The target is a zinc finger DksA/TraR C4-type domain-containing protein.

Target sequence: MNKKELLQIKEQLEKQKKEINHQLLELAEKDPRGQNNYEARFPQFGQAEDENVDEVEDFSNLLPVKIGLEESLAEIDEALKKTEKGNYGICENCGKEIPLKRLGAAPSARLCLNCEKKLKE

Starting minibinder: NEFTEDEEMLIYDLENDFKKAKQLALISPESAIKQIYEIIEIIKFYKIEVDEKIKKVLSKRKKELISALKKYRKGDKIVEKKVDELAEEIKKQN

Modelled complex:
Amino acid sequence: MNKKELLQIKEQLEKQKKEINHQLLELAEKDPRGQNNYEARFPQFGQAEDENVDEVEDFSNLLPVKIGLEESLAEIDEALKKTEKGNYGICENCGKEIPLKRLGAAPSARLCLNCEKKLKE
Amino acid sequence: NEFTEDEEMLIYDLENDFKKAKQLALISPESAIKQIYEIIEIIKFYKIEVDEKIKKVLSKRKKELISALKKYRKGDKIVEKKVDELAEEIKKQN
Repeated sequence: MNKKELLQIKEQLEKQKKEINHQLLELAEKDPRGQNNYEARFPQFGQAEDENVDEVEDFSNLLPVKIGLEESLAEIDEALKKTEKGNYGICENCGKEIPLKRLGAAPSARLCLNCEKKLKE
Repeated sequence: NEFTEDEEMLIYDLENDFKKAKQLALISPESAIKQIYEIIEIIKFYKIEVDEKIKKVLSKRKKELISALKKYRKGDKIVEKKVDELAEEIKKQN
């Protein structure tokens, strides 16, 4: 990966970080008291199994959204650190380079596709 | 299921982005719609030929997202207008 490509990736990561921070603020406006209780609301209601997505009034699904956003933010911060250390784009499991096509679509990716599939099973 | 490795990689990443967009519909339909436009730009960026099998995957996921936006934001006239605009934009890409 050349220096110009790495700069473009850094700019994309910073943009994504700003977007996630904005989404976390929007989430806080919907739950101003922080009353998302993951433990009380972990029934598998509202998991979309079919294409209708005929819905479930399930406000506990805000907690999975918050967790996902926070995880994405942490992955972006880690990727930004790697761009400064010079080890960006290396799969954390197998040590091989992550293809630029994958990094273009998912610049905070930590694993190559094969390793990611193995972890999700 | 005769996808190349590049196609499998793209589909895997796109499906993750659609899942995020569907979840974002709960808090910000604008953010969910923006995520769809970023998906479209990724396809253009890689200049991957969008053939029939890739179109089927994208069409199915787009329909699911539109359905989620309409369901979670039923009665919100601003959101319903944006969902209608998104549906028209999706037609232009077919």

Every structure and binding outcome here is predicted from a modelled interface, not measured.

The first variant puts leucine in place of Asp13, which salt-bridges to target Arg102 and touches Ala105, and glutamate in place of Ser31, which rests against target Gln23. It comes out far behind in the prediction, with no reliable binding mode. Losing the salt bridge is a plausible cause, though either swap could be responsible.

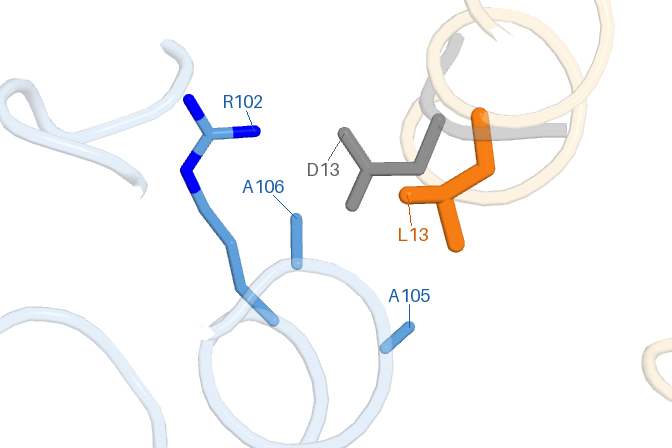
Leucine (orange) in place of Asp13 (gray), with target Arg102, Ala105 and Ala106 in blue. Throughout, dashed lines are the polar contacts of just the one model drawn; the description keeps to bonds found in a majority of the models.

Next comes arginine in place of Lys20, which grazes target Ser72, with aspartate in place of Glu38, which sits near the similarly charged target Glu19. The prediction is level with the parent, still the starting design. Both swaps preserve charge and leave those relationships intact, which probably explains the tie.

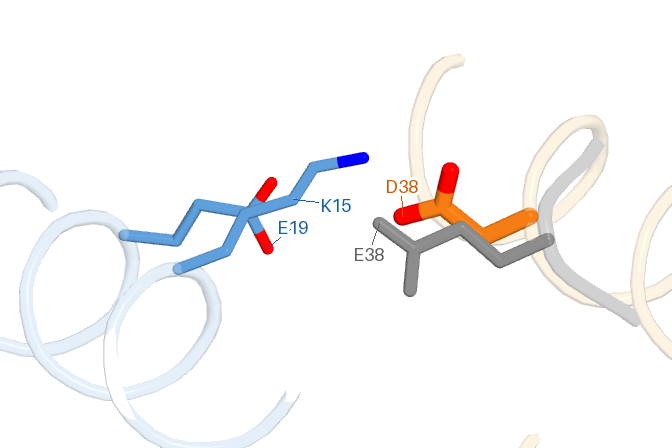
Aspartate in place of Glu38, with target Lys15 and Glu19.

Binder Tyr12 lies against target Leu113 and Glu116 and hydrogen-bonds to Lys120. With tryptophan in place of Tyr12 and methionine in place of the salt-bridging Asp13, the variant comes out behind in the prediction. It finds no dependable pose, perhaps because a hydroxyl and a carboxylate vanish from adjacent positions.

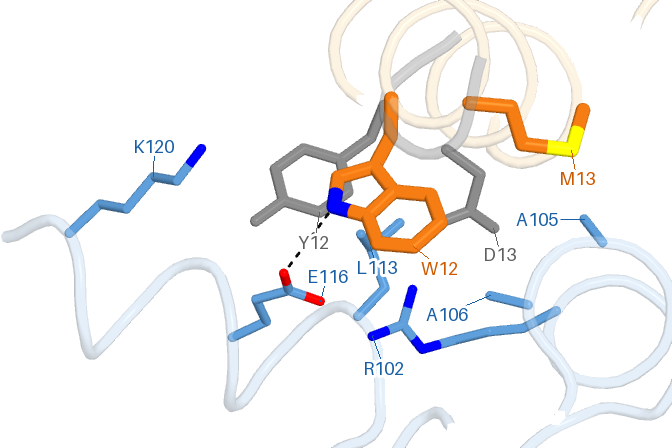
Tryptophan and methionine in place of Tyr12 and Asp13, with target Arg102, Leu113, Glu116 and Lys120.

Serine in place of Asn16, which has no lasting target contact, is paired with tryptophan in place of Ile27, which nestles against target Gln23, Leu27 and Lys30. The prediction hardly moves. The larger ring also reaches target Glu26, Phe59, Val65 and Leu69, so there seems to be room here, but filling it brings no evident reward.

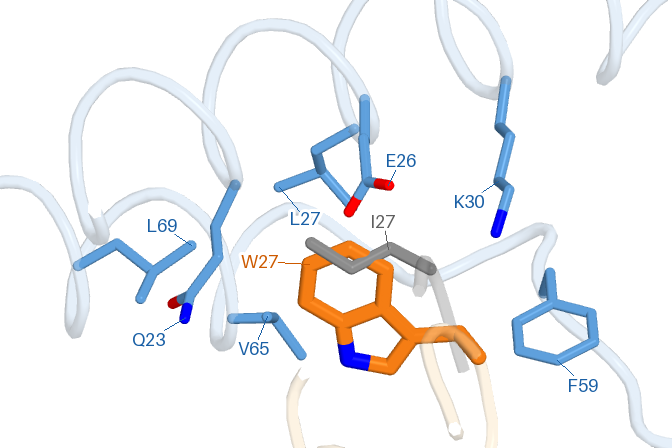
Tryptophan in place of Ile27, with target Gln23, Leu27, Lys30, Phe59 and Val65.

Another variant has phenylalanine in place of Asp17, which brushes target Ala105, and glutamine in place of Glu64, which is off the interface. It ties with the parent in the prediction. Phe17 likewise only skims Ala105, and a shift in pose trades contacts elsewhere, apparently evenly.

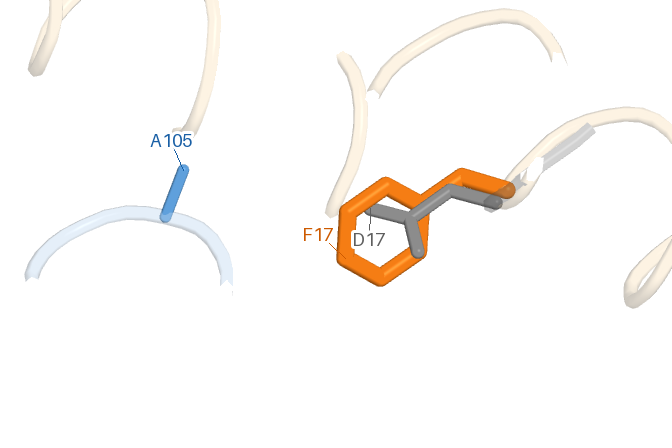
Phenylalanine in place of Asp17, with target Ala105.

Alanine in place of Tyr12 removes the side chain that meets target Leu113, Glu116 and Lys120, and phenylalanine goes in place of the noncontacting Glu64. The pair falls behind in the prediction, and the binder's placement becomes uncertain. Since only Tyr12 engages the target in the parent, its loss is the likelier cause.

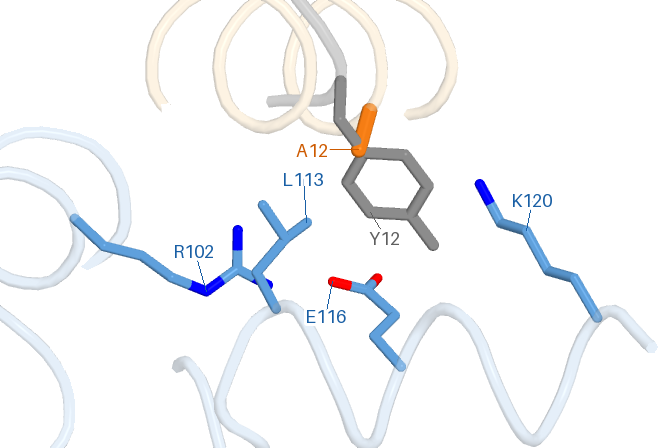
Alanine in place of Tyr12, with target Arg102, Leu113, Glu116 and Lys120.

Ser28, in a binder loop, hydrogen-bonds to target Glu26, while binder Ser67 has no regular partner. Lysine in place of Ser28 plus asparagine in place of Ser67 comes out behind in the prediction. No trustworthy pose emerges. Lysine complements glutamate in charge, but may be too long for a spot that suits a small hydroxyl.

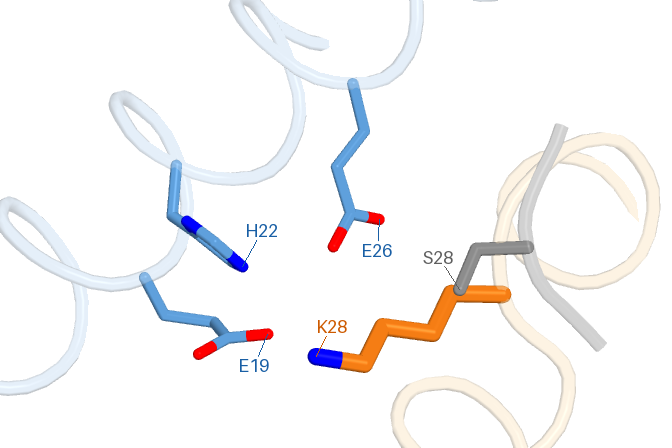
Lysine in place of Ser28, with target Glu19, His22 and Glu26.

Aspartate in place of Glu8 shortens a residue that salt-bridges to target Lys117, and histidine in place of Glu38 removes the acid near target Glu19. The predicted result is a draw. Asp8 loses the bridge, His38 makes no consistent contact, and binder Lys34 stops pairing with target Glu19. Reduced repulsion may offset the lost attraction.

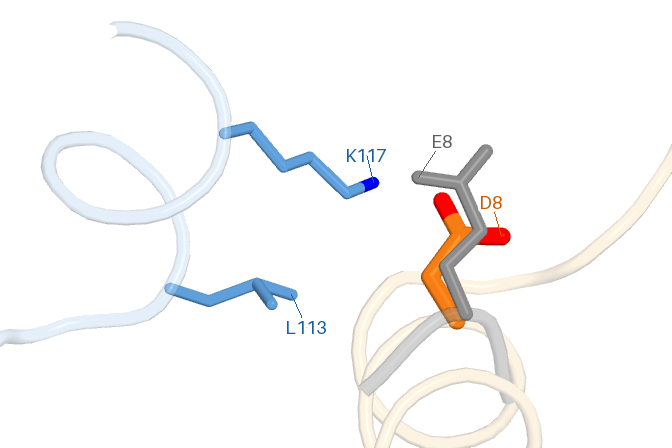
Aspartate in place of Glu8, with target Leu113 and Lys117.

Glutamate in place of Asp6, the salt-bridge partner of target Lys101, comes with asparagine in place of Glu38, the neighbour of target Glu19. Neither variant nor parent leads in the prediction. In a shifted pose, Glu6 keeps the bridge and adds packing against Lys101, while Asn38 has no firm contact. Removing that acid seems to achieve little.

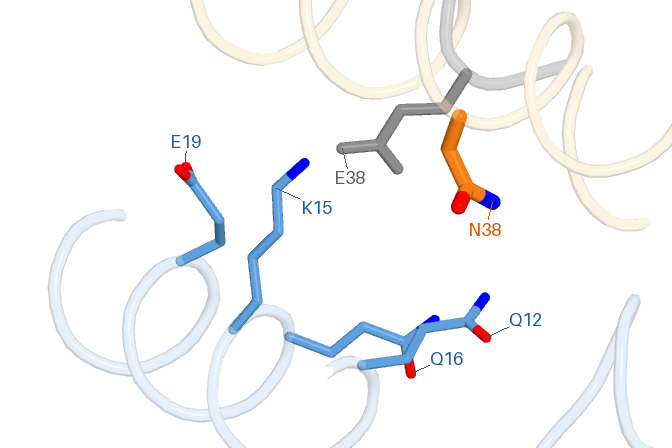
Asparagine in place of Glu38, with target Gln12, Lys15, Gln16 and Glu19.

The next variant has tyrosine in place of Leu26, which touches target Asn61, and phenylalanine in place of Tyr46, which touches target Leu100 and Gly104. It comes out about even in the prediction. Phe46 keeps both neighbours and adds target Ile9, but Tyr26 only grazes target Lys30 and Phe59, so gains and losses may cancel.

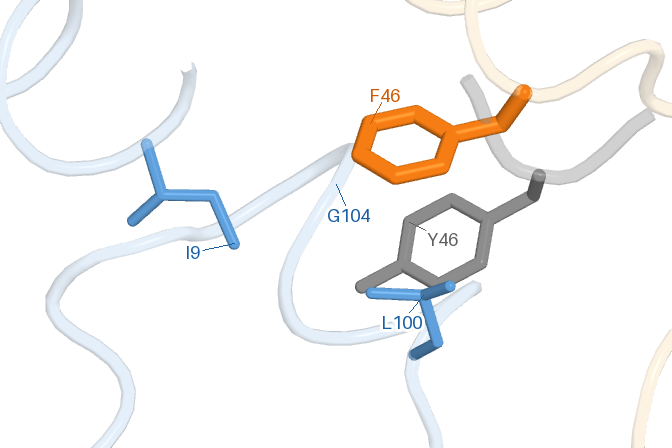
Phenylalanine in place of Tyr46, with target Ile9, Leu100 and Gly104 and the old binder overlaid on the new pose.

Methionine goes in place of Gln23, which just reaches target Val65, and leucine in place of Tyr46, beside target Leu100 and Gly104. This variant comes out ahead in the prediction and becomes the parent. Met23 presses against target Val65, and Leu46 meets target Glu5, Ile9 and Leu100. The pose shifts, bringing binder Leu14 onto target Ala105 and binder Glu38 onto target Lys15, while binder Glu8 loses its salt bridge. Better hydrophobic fit is a reasonable explanation, though neither swap can be credited alone.

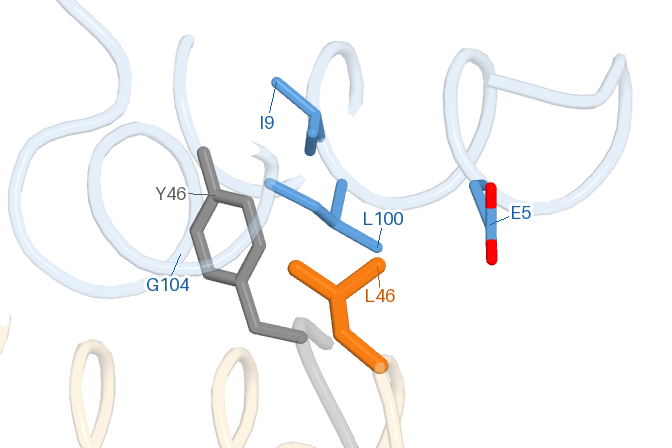
Leucine in place of Tyr46, with target Glu5, Ile9, Leu100 and Gly104 and the old binder overlaid on the new pose.

On that parent, serine in place of Asn1, which holds no target contact, accompanies leucine in place of Ile43, which skims target Gly104. The prediction puts this variant ahead, and both swaps are kept. Leu43 now sits against Gly104. Glycine leaves its backbone accessible, and leucine's different branching probably covers that surface better.

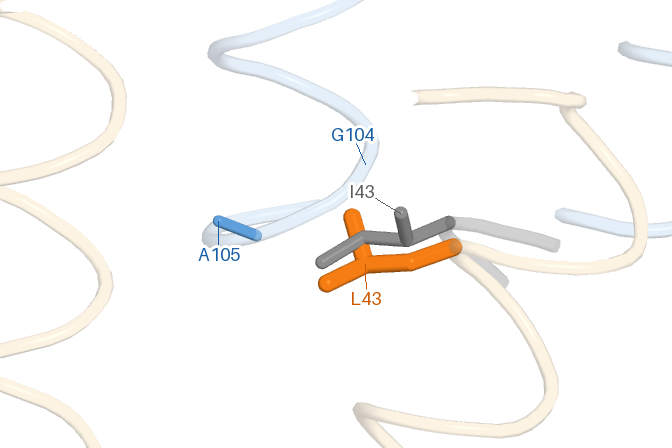
Leucine in place of Ile43, with target Gly104 and Ala105.

Methionine in place of Lys20, still grazing target Ser72, is combined with valine in place of Leu65, off the interface in the binder's third helix. The result lands far behind in the prediction. Met20 gains target Gly68 and Leu69, but binder Glu38, Ile42 and Leu43 lose packing on target Lys15, Gln8 and Gly104, respectively. The new contact may tilt the binder, or valine, a poorer helix former, may disturb its fold.

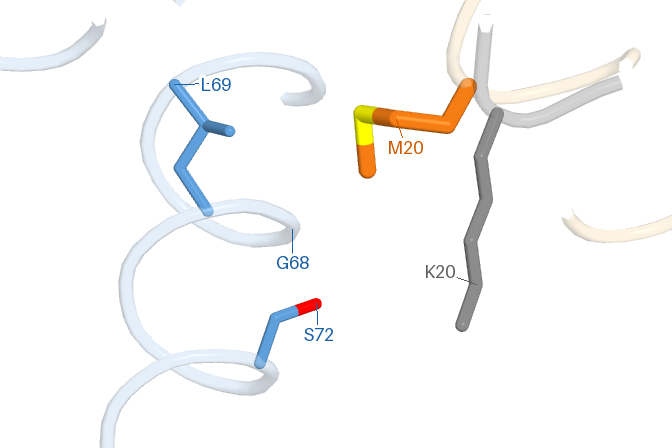
Methionine in place of Lys20, with target Gly68, Leu69 and Ser72.

In the parent, Tyr12 hydrogen-bonds to target Glu116 and Lys120, and Phe45 leans on target Lys4 and Gln8. Phenylalanine in place of Tyr12 with glutamate in place of Phe45 comes out far behind in the prediction. Phe12 retains ring packing but cannot make the hydrogen bonds, and Glu45 loses hold of the target. Either loss could account for the drop.

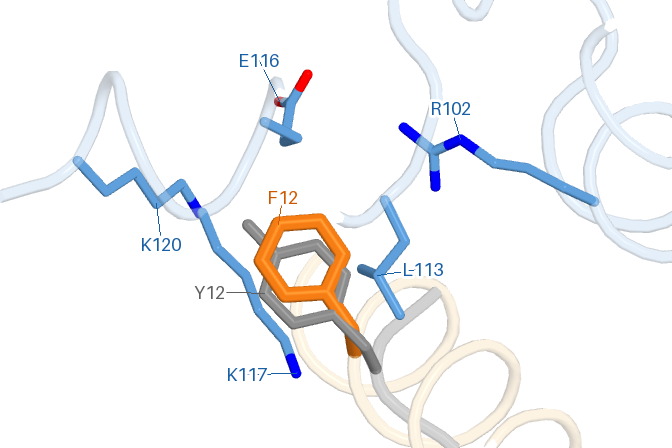
Phenylalanine in place of Tyr12, with target Leu113, Glu116 and Lys120.

Glutamate in place of Asp6, which in this parent scarcely reaches target Lys101, now comes with phenylalanine in place of Ile42, which touches target Gln8. Together they come out ahead in the prediction and are carried forward. Glu6 lies along Lys101 and salt-bridges to it, while Phe42 spans target Gln8, Ile9, Gln12 and Gly104. Extra reach plausibly helps both, although Glu6 also appears in an earlier tie, so the ring may matter more.

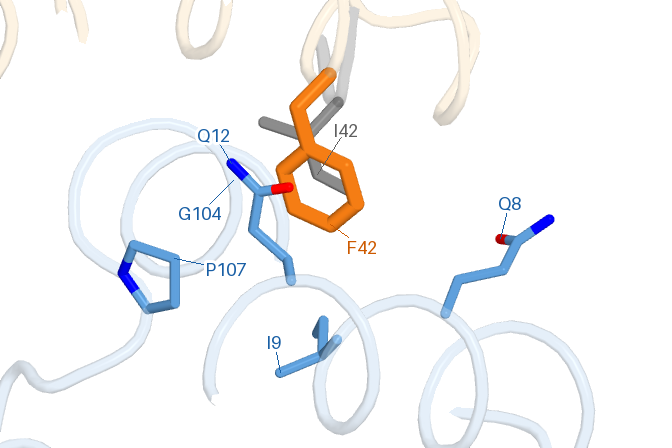
Phenylalanine in place of Ile42, with target Gln8, Ile9, Gln12 and Gly104.

Arginine goes in place of both Gln35, which brushes target Gln23, and Glu38, which now salt-bridges to target Lys15 while remaining near Glu19. In the prediction, this variant is far behind. Arg35 finds no stable partner. Arg38 pairs with target Glu19 but gives up Lys15, and binder Glu6, Asp13 and Leu14 each lose some packing. The new bridge apparently cannot repay those losses.

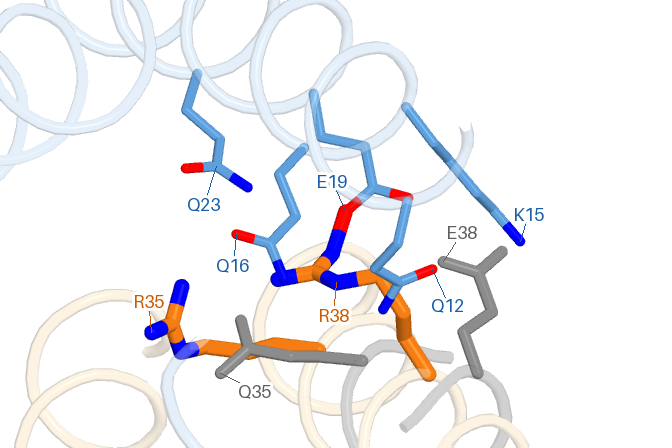
Arginines in place of Gln35 and Glu38, with target Gln12, Lys15, Gln16, Glu19 and Gln23.

Aspartate in place of Glu6 and arginine in place of Glu38 change the partners of target Lys101 and Lys15, respectively. This also comes out far behind in the prediction. Asp6 hardly reaches Lys101, and Arg38 touches target Gln12 and Gln16 without a salt bridge. Both variants with Arg38 lose binder Leu14's contact with target Ala105, which casts suspicion on the arginine, though it is never tested alone.

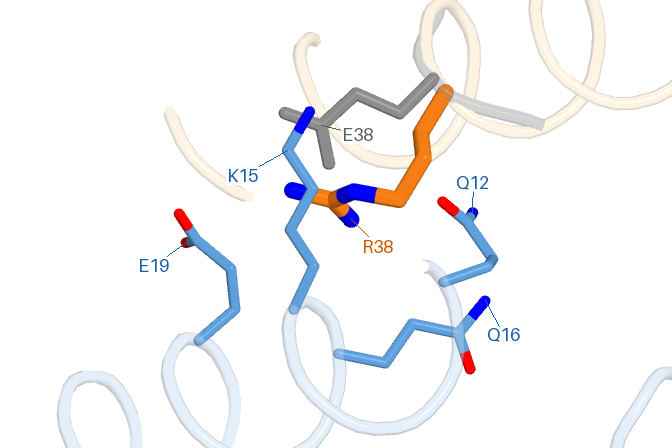
Arginine in place of Glu38, with target Gln12, Lys15, Gln16 and Glu19.

The best design overall carries Ser1, Glu6, Met23, Phe42, Leu43 and Leu46. It comes out far ahead of the start in the prediction, with a confidently modelled interface.

Final sequence: SEFTEEEEMLIYDLENDFKKAKMLALISPESAIKQIYEIIEFLKFLKIEVDEKIKKVLSKRKKELISALKKYRKGDKIVEKKVDELAEEIKKQN

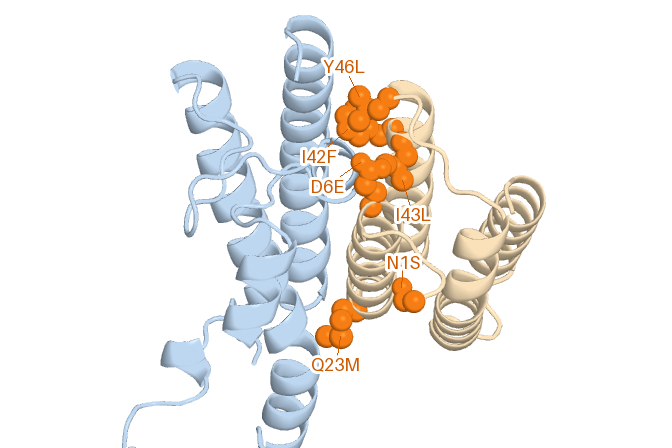
The final complex, with the target pale blue, the binder pale orange and side chains that differ from the start as orange spheres.

For this target, the predictions favor polar anchors on the binder's first helix: glutamate at 6 for target Lys101, tyrosine at 12 for target Glu116 and Lys120, and aspartate at 13 for target Arg102. Further along, they favor hydrophobic residues at 23 and 27 against target Val65, and a small hydrogen-bonding residue at 28 for target Glu26. On the second helix, they favor a nonpolar face of Phe42, Leu43, Phe45 and Leu46 over the target patch around Gln8, Ile9 and Gly104.

Because the swaps come in pairs, the cautions are inferences. The predictions argue against replacing binder Tyr12 or Asp13, and against lysine at 28, glutamate at 45, or Met20 together with Val65. They also disfavor arginine at 38, where an acid can pair with target Lys15 despite the nearby Glu19.